Changing an antibody Fv against a bacterial asparaginase

The target was a bacterial sequence annotated as asparaginase, possibly just one domain of the protein.

Target sequence: MINASNKTKLVVCLSGGTIVKGSLNIRKYNRLSDYLNSQEADHFLTIYDAAMTGSKDKVVIINRNHIVWATPEK

The site spanned a strand carrying V68, W69 and T71, the tail out to K74, a helical patch from S33 to N37, and a neighbouring surface around I19, K21 and M52.

Starting Fv: VH: QVQLQESGPGLVAPSQSLSITCTVSGFSLTNYIVNWVRQPPGKGLEWLGMISWNGRTAYNSALKSRLSISKDNSKSQVFLKMNSLHTDDTARYYCARFEYGSFDYWGQGTTVTVSS VL: DIVLTQSPASLSASVGETVTITCRASGNLLDVLAWYQQKQGKSPQLLVYYADKLADGVPSRFSGSGSGTQYSLKINSLQPDDFGSYYCQHSNEVSTFGGGTKLEIK

A model of the two together, with the target as the first chain:
Amino acid sequence: MINASNKTKLVVCLSGGTIVKGSLNIRKYNRLSDYLNSQEADHFLTIYDAAMTGSKDKVVIINRNHIVWATPEK
Amino acid sequence: QVQLQESGPGLVAPSQSLSITCTVSGFSLTNYIVNWVRQPPGKGLEWLGMISWNGRTAYNSALKSRLSISKDNSKSQVFLKMNSLHTDDTARYYCARFEYGSFDYWGQGTTVTVSS
Amino acid sequence: DIVLTQSPASLSASVGETVTITCRASGNLLDVLAWYQQKQGKSPQLLVYYADKLADGVPSRFSGSGSGTQYSLKINSLQPDDFGSYYCQHSNEVSTFGGGTKLEIK
Repeated sequence: MINASNKTKLVVCLSGGTIVKGSLNIRKYNRLSDYLNSQEADHFLTIYDAAMTGSKDKVVIINRNHIVWATPEK
Repeated sequence: QVQLQESGPGLVAPSQSLSITCTVSGFSLTNYIVNWVRQPPGKGLEWLGMISWNGRTAYNSALKSRLSISKDNSKSQVFLKMNSLHTDDTARYYCARFEYGSFDYWGQGTTVTVSS
Repeated sequence: DIVLTQSPASLSASVGETVTITCRASGNLLDVLAWYQQKQGKSPQLLVYYADKLADGVPSRFSGSGSGTQYSLKINSLQPDDFGSYYCQHSNEVSTFGGGTKLEIK
């Protein structure tokens, strides 16, 4: 079992239009999309150092099924 | 080199359907989101919809009932279909790759004229 | 739905001048805002993403700024090649373009 930490900065859009910025551990994967399409991705994802409207420096837990799109922050 | 190229019918009669193919190269449709945008002559840009790497779609709410976006990952092709055409659907149609919250690469566009 | 209002709709300026184009949003964009340049007869080209980051190959005389509901594109020291139309764009569940700004050289 691989338990590697591989955090990447991202921007996520959820159903309903909410934008979340933060960091996600994409484990052994090099691309965010490969991780999110894999069976290793949990149904609930933990976004670290998250920013949403009116809040910062939070941990936000999101349902993978509600992601409309996600892209790296760069 | 990232490239997108649109191929469409040119001239279409009202009430018919429009089908446009976007052929991509230099990237995989399993990793990137592709968007459709149109521009009527002399007017601004209008977003039509998108298809994500996993096949999830979203559409312009005003056009949603007439639009369908699909893809074939193995052929590197994205498809736009629009039903029940009006003369107001005359425009240049673009496909564009989505990255960083933006459209970083665009095709040259294909002009569709809806006329009797 | 987010509405983007660009101003001005058109402007004329001379080579060497500095111009600013604004984009006002009906809600907080969390800096997810892009700017595009479109020259006559050509496809749009990305200038700025995430409000203030220059796309590859874009001259440093272009800059984006702003936050929340107010964003700007600034073009320092206008060149003849800079005239054309400029669009702002936001993506949440759907994508929205501003109405555009036509920049004409005097």

No binding was measured, and every structure and outcome here came from computational prediction. Numbering runs sequentially along each chain, with no antibody scheme applied. Binder residues are marked VH or VL, and unmarked residues belong to the target. Each variant was built on and compared with the best design so far, which I call the template.

VH N31D with VH I33S likely left complex formation unaffected. In CDR-H1, VH N31 had hydrogen bonded to S33 and D34. The aspartate kept the S33 bond and formed a salt bridge with R31, but also put its negative charge near D34, so attraction and repulsion may have cancelled. The small serine gave up most of the isoleucine's contact with W69.

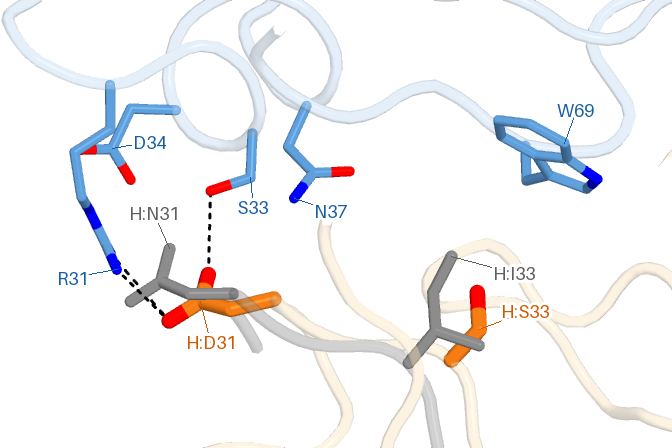
VH N31D and VH I33S near R31, S33, D34 and W69, with old side chains gray, new ones orange and target residues blue. Each close-up shows one of several predicted models, with close polar atoms joined by dashes; the text counts only contacts that most of the models share.

Binding-wise, the VH W53Q plus VH G101L variant was predicted to be severely impaired. VH W53 in CDR-H2 had rested against S33, L36 and A70 and hydrogen bonded to N37, while VH G101 in CDR-H3 only grazed T71. The variant could not be placed reliably on the target. Losing the ring or crowding the glycine's position could each explain that.

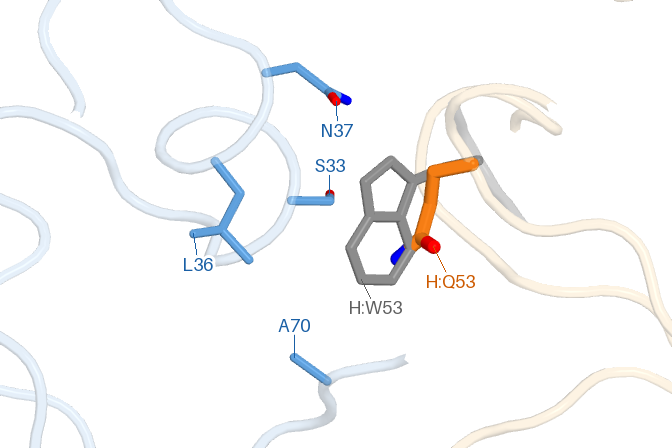
VH W53Q, overlaid on the template's pose, with S33, L36, N37 and A70.

Let's talk about VH R56Y with VL N28Q. The pair made no real difference to predicted binding. VH R56 in CDR-H2 had hydrogen bonded to S15 and the backbone of N65 and I67, whereas tyrosine kept only the contact with V68. The longer glutamine in CDR-L1 reached T53 better. Either that compensated, or the arginine's bonds were worth less than they looked.

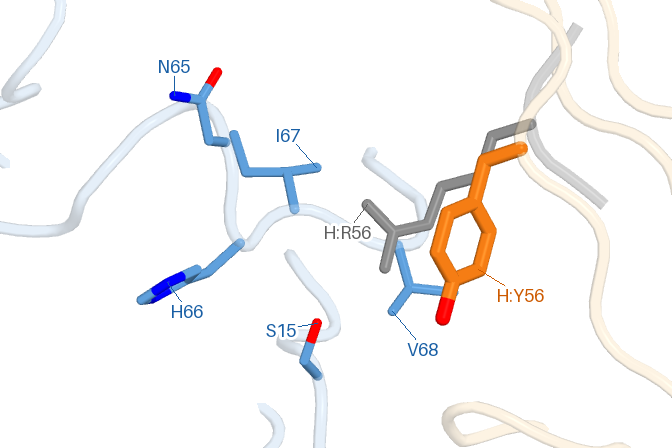
VH R56Y beside S15, N65, I67 and V68.

The computed binding call for VH M50V with VH R56Q was a loss. Valine in CDR-H2 lost the methionine's light touch on V68, and glutamine only brushed I67 and V68, without the arginine's hydrogen bonds. VL S91 also came off W69. Shortening both side chains may have left this strand poorly covered.

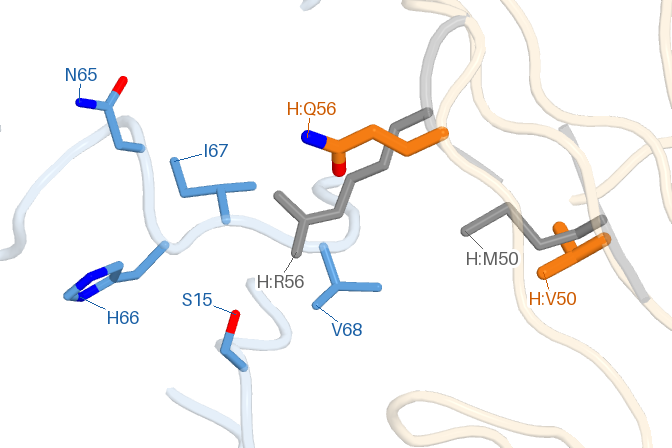
VH R56Q and VH M50V near S15, N65, I67 and V68.

VH R56I, VH Y100T and VL D31W together likely disfavored complex formation strongly. No trustworthy complex emerged. The changes removed the arginine's hydrogen bonding group, took away the CDR-H3 ring that lay against P72 and K74, and put a bulky indole where VL D31 had skimmed K21. The blame could not be divided among them.

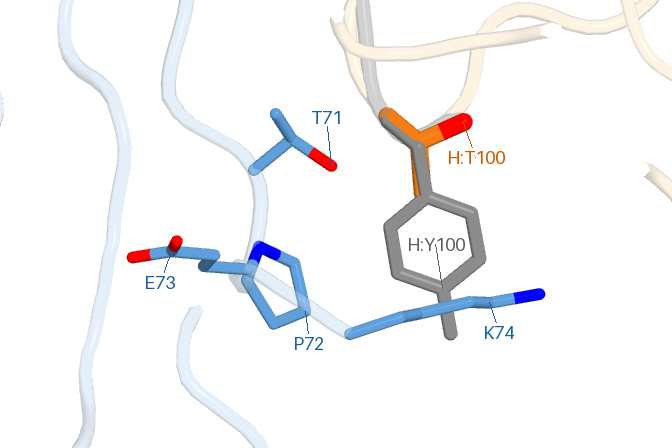
VH Y100T next to T71, P72, E73 and K74.

In predicted binding, the VH R56A plus VL L30G variant was essentially unchanged. Alanine made no lasting contact, and glycine in CDR-L1 gave up the leucine's hold on I19 and M52 and its backbone bond to K21. However, VL D31 gained a salt bridge with K21, and VL V32 settled against I19 and W69, so the neighbours may have made up the difference. The arginine was evidently dispensable here.

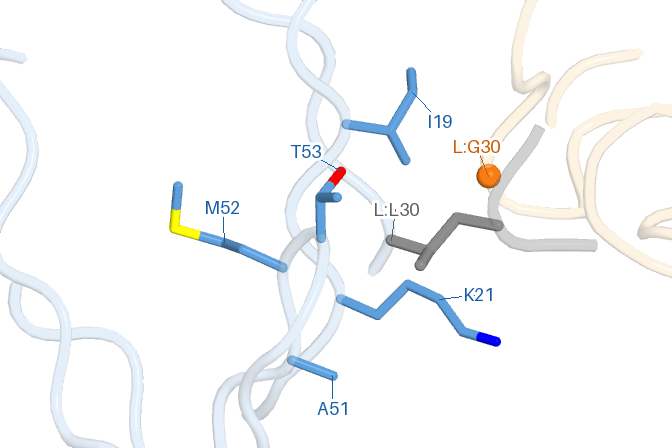
VL L30G with I19, K21, M52 and T53.

Next came VH T30I with VH F98W, which didn't noticeably change modelled binding. VH position 30 went from grazing S33 and N37 to making a backbone hydrogen bond with N37. In CDR-H3, tryptophan covered W69 and T71 just as phenylalanine had, so the larger ring found no new partner.

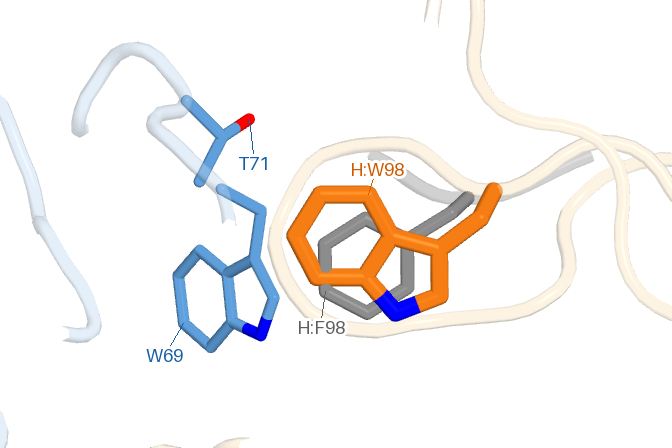
VH F98W against W69 and T71.

For VH I33V with VL Y50L, the predicted call was no change. Valine hardly reached W69. VL Y50 in CDR-L2 had contacted V11 and E73 and hydrogen bonded to T71 and the P72 backbone, and leucine retained only E73. The contacts don't explain why so much could go at no apparent cost.

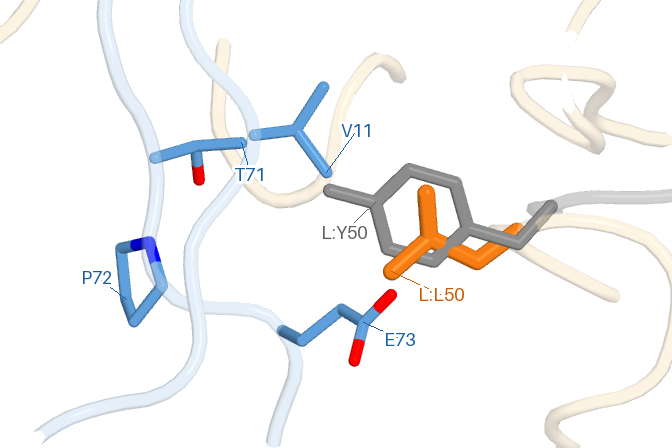
VL Y50L among V11, T71, P72 and E73.

VL V32E, VL N92A and VL E93N likely weighed heavily against complex formation. In CDR-L3, VL N92 had lain against G17 and I19 with its backbone bonded to W69, and VL E93 had touched V68 and bonded to the G16 backbone. The variant had no dependable binding geometry. Placing a charge at VL position 32, beside nonpolar V11, I19 and W69, was one plausible cause, and disturbing CDR-L3 was another.

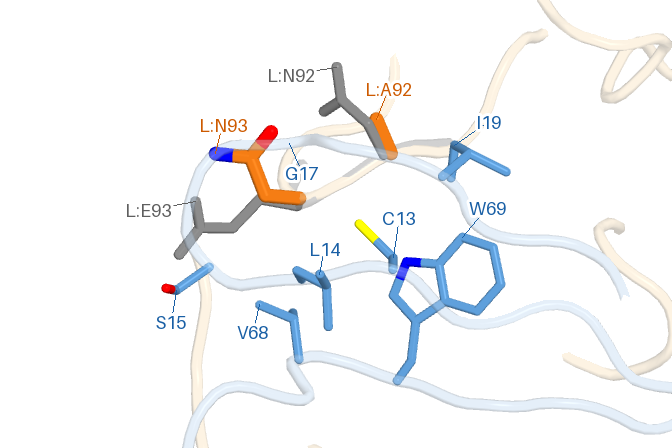
VL E93N and VL N92A near G17, I19, V68 and W69.

As for binding, the VH S52A plus VL Y50F variant was expected to match the template. Alanine skimmed V68 as serine had. Phenylalanine stayed against V11 and E73 but lacked the hydroxyl for bonding to T71 and P72, and VH R56 lost its bond to N65. As with leucine, the tyrosine's hydrogen bonds appeared optional.

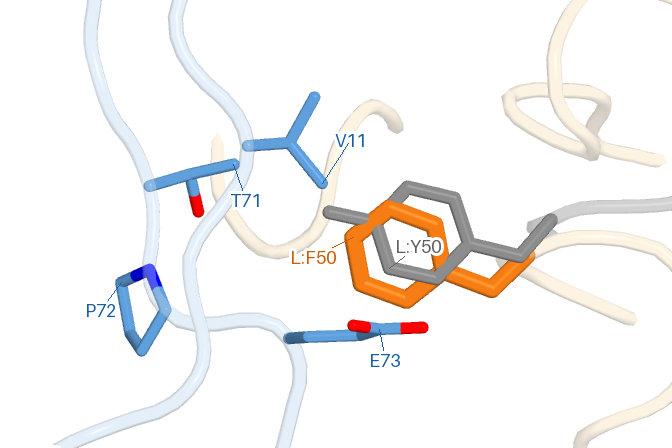
VL Y50F with V11, T71, P72 and E73.

Take VH W53F with VH E99Y. This pair helped predicted binding and became the template. Phenylalanine fitted against S33, L36 and N37, despite losing the A70 contact and the hydrogen bond to N37. In CDR-H3, a glutamate that had hardly reached T71 became a tyrosine lying against P72, and VH N31 gained a bond to R31. Aromatic rings pair well with proline, which may have helped, though neither change was tested alone.

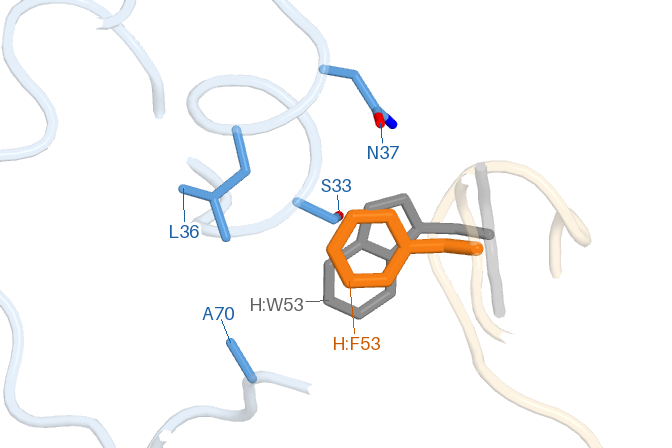
VH W53F beside S33, L36, N37 and A70.

The modelled verdict on VH F53Y with VL L30M was no change, so neither was kept. Tyrosine bonded to the A70 backbone but left the S33, L36 and N37 patch, while VH N31 lost its hold on R31 and D34. Methionine kept I19 and M52 and traded T53 for closer contact with K21. VH Y99, VL V32 and VL Y50 also gained contacts, so gains and losses may have balanced.

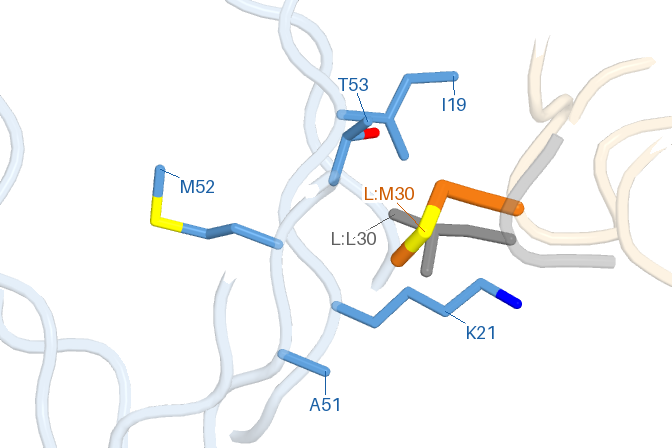
VL L30M among I19, K21, M52 and T53.

VH Y100I with VL V32S likely disfavored complex formation by a wide margin. VH Y100 had stretched along P72, E73 and K74, with a backbone bond to T71, and VL V32 had sat at the edge of V11, I19 and W69. No convincing complex was found. Each position had now featured in another such collapse, suggesting a need for the ring, the nonpolar valine, or both.

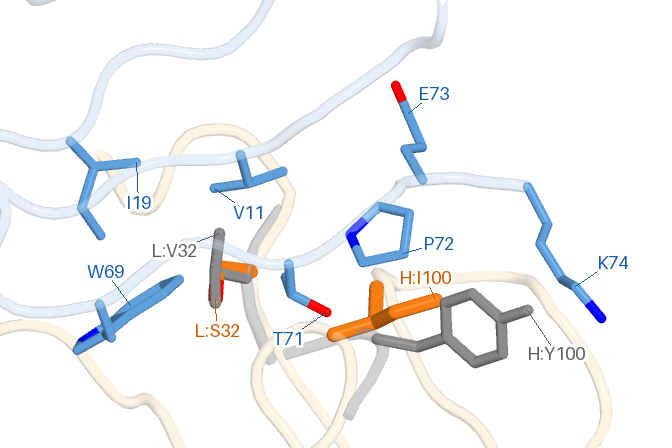
VH Y100I and VL V32S with I19, W69, P72 and K74.

On predicted binding, the VH Y99H plus VL L30M variant was improved, and both changes entered the template. Histidine preserved the P72 contact. Methionine lost T53 but spread across I19, K21, A51 and M52, keeping the backbone bond to K21. Its flexible chain may suit this mostly nonpolar surface, although its earlier neutral showing suggests that any benefit depended on the accompanying change.

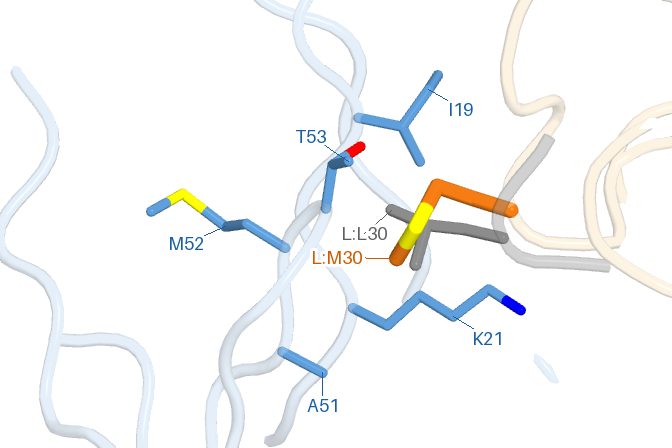
VL L30M against I19, K21, A51 and M52.

Now consider VH H99Y, VH G101A and VL V94S. Together they helped modelled binding and were carried forward. The restored tyrosine lay against P72 as histidine had. Alanine reached W69, where glycine had only grazed T71, and VL Y49 gained contact with K74. VL position 94 stayed clear of the target either way. A methyl filling a small gap by W69 is an appealing explanation, and would fit the poor result with the bulkier leucine, but it was not isolated.

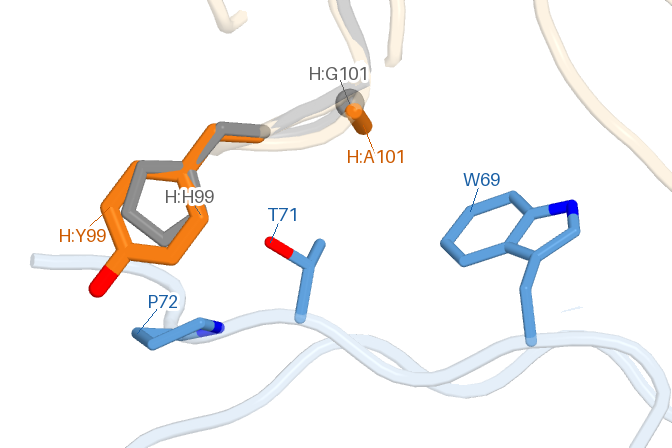
VH H99Y and VH G101A near W69, T71 and P72.

The call for VH S52N with VL Y49W was a predicted loss of binding. Asparagine added a hydrogen bond to the V68 backbone, which serine had only brushed. At the framework position VL 49, tryptophan stayed against K74 but lost the tyrosine's hydrogen bond to it. That loss, or the cost of fitting larger side chains, may have outweighed the new bond.

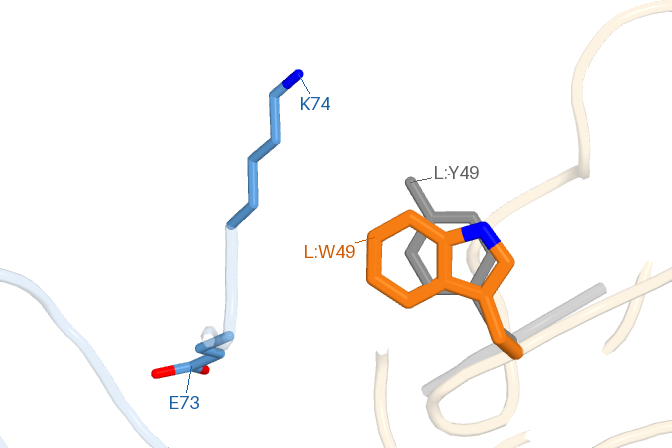
VL Y49W beside E73 and K74.

VH M50W with VH R56Y likely disfavored complex formation. VH M50 by then touched both V68 and W69, but tryptophan reached only V68, and tyrosine kept none of the arginine's contacts. VH I33 came off W69 and VH F53 off S33 and L36, while VL Y50 and VL E93 gained some contact. Since VH R56Y had been tolerated earlier, I suspect the bulky tryptophan shifted the fit.

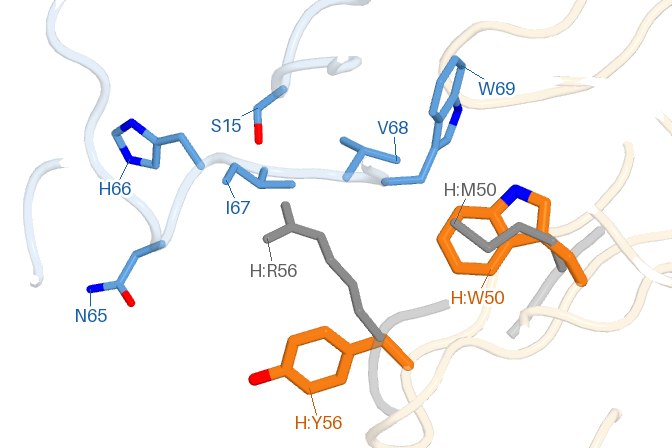
VH R56Y and VH M50W with S15, I67, V68 and W69.

Binding-wise, the VH M50V plus VH F98Y variant was computed to be badly impaired. Valine reached neither V68 nor W69, and tyrosine kept W69 but lost T71. VH R56 also slipped off I67 and V68, and VL N92 off I19. Every variant replacing VH M50 had fared worse, which points to the methionine, though the added hydroxyl at VH position 98 may have deepened this loss.

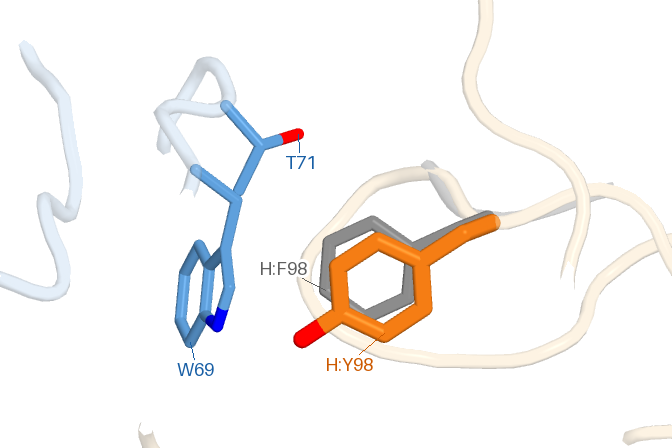
VH F98Y next to W69 and T71.

The best design overall carried VH W53F, VH E99Y, VH G101A, VL L30M and VL V94S. It was predicted to bind far better than the starting Fv, with moderate confidence in the modelled interface.

Final Fv: VH: QVQLQESGPGLVAPSQSLSITCTVSGFSLTNYIVNWVRQPPGKGLEWLGMISFNGRTAYNSALKSRLSISKDNSKSQVFLKMNSLHTDDTARYYCARFYYASFDYWGQGTTVTVSS VL: DIVLTQSPASLSASVGETVTITCRASGNLMDVLAWYQQKQGKSPQLLVYYADKLADGVPSRFSGSGSGTQYSLKINSLQPDDFGSYYCQHSNESSTFGGGTKLEIK

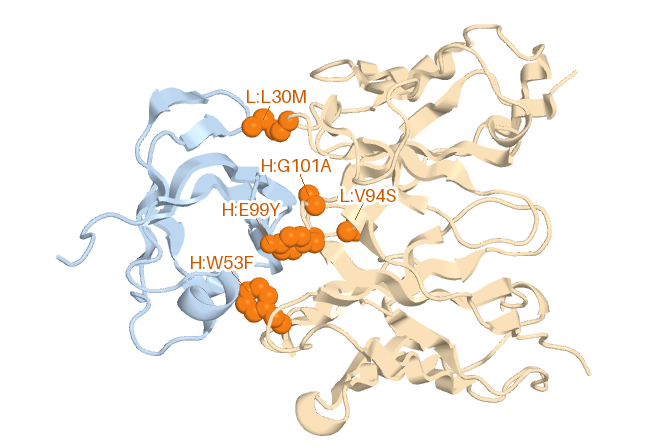
The whole final complex, with the target pale blue, the binder pale orange and side chains that differ from the start as orange spheres.

Bearing in mind that changes always came in groups, the predictions favored close nonpolar cover of V68, W69 and T71: methionine at VH 50, phenylalanine at VH 98 (tryptophan was tolerated) and a small alanine at VH 101. Around that core they favored phenylalanine at VH 53 against the helix, rings at VH 99 and VH 100 along P72, tyrosine at VL 49 for K74, and a flexible methionine at VL 30 over I19 and M52. VL N92 and VL E93 were best left in place along G16, G17 and the central strand.

The side chain hydrogen bonds of VH R56 and VL Y50 looked negotiable, and adding a salt bridge brought no clear gain. What the predictions argued against was replacing VH M50, removing the ring at VH 53 or VH 100, putting bulk at VH 101, or making VL V32 polar or charged.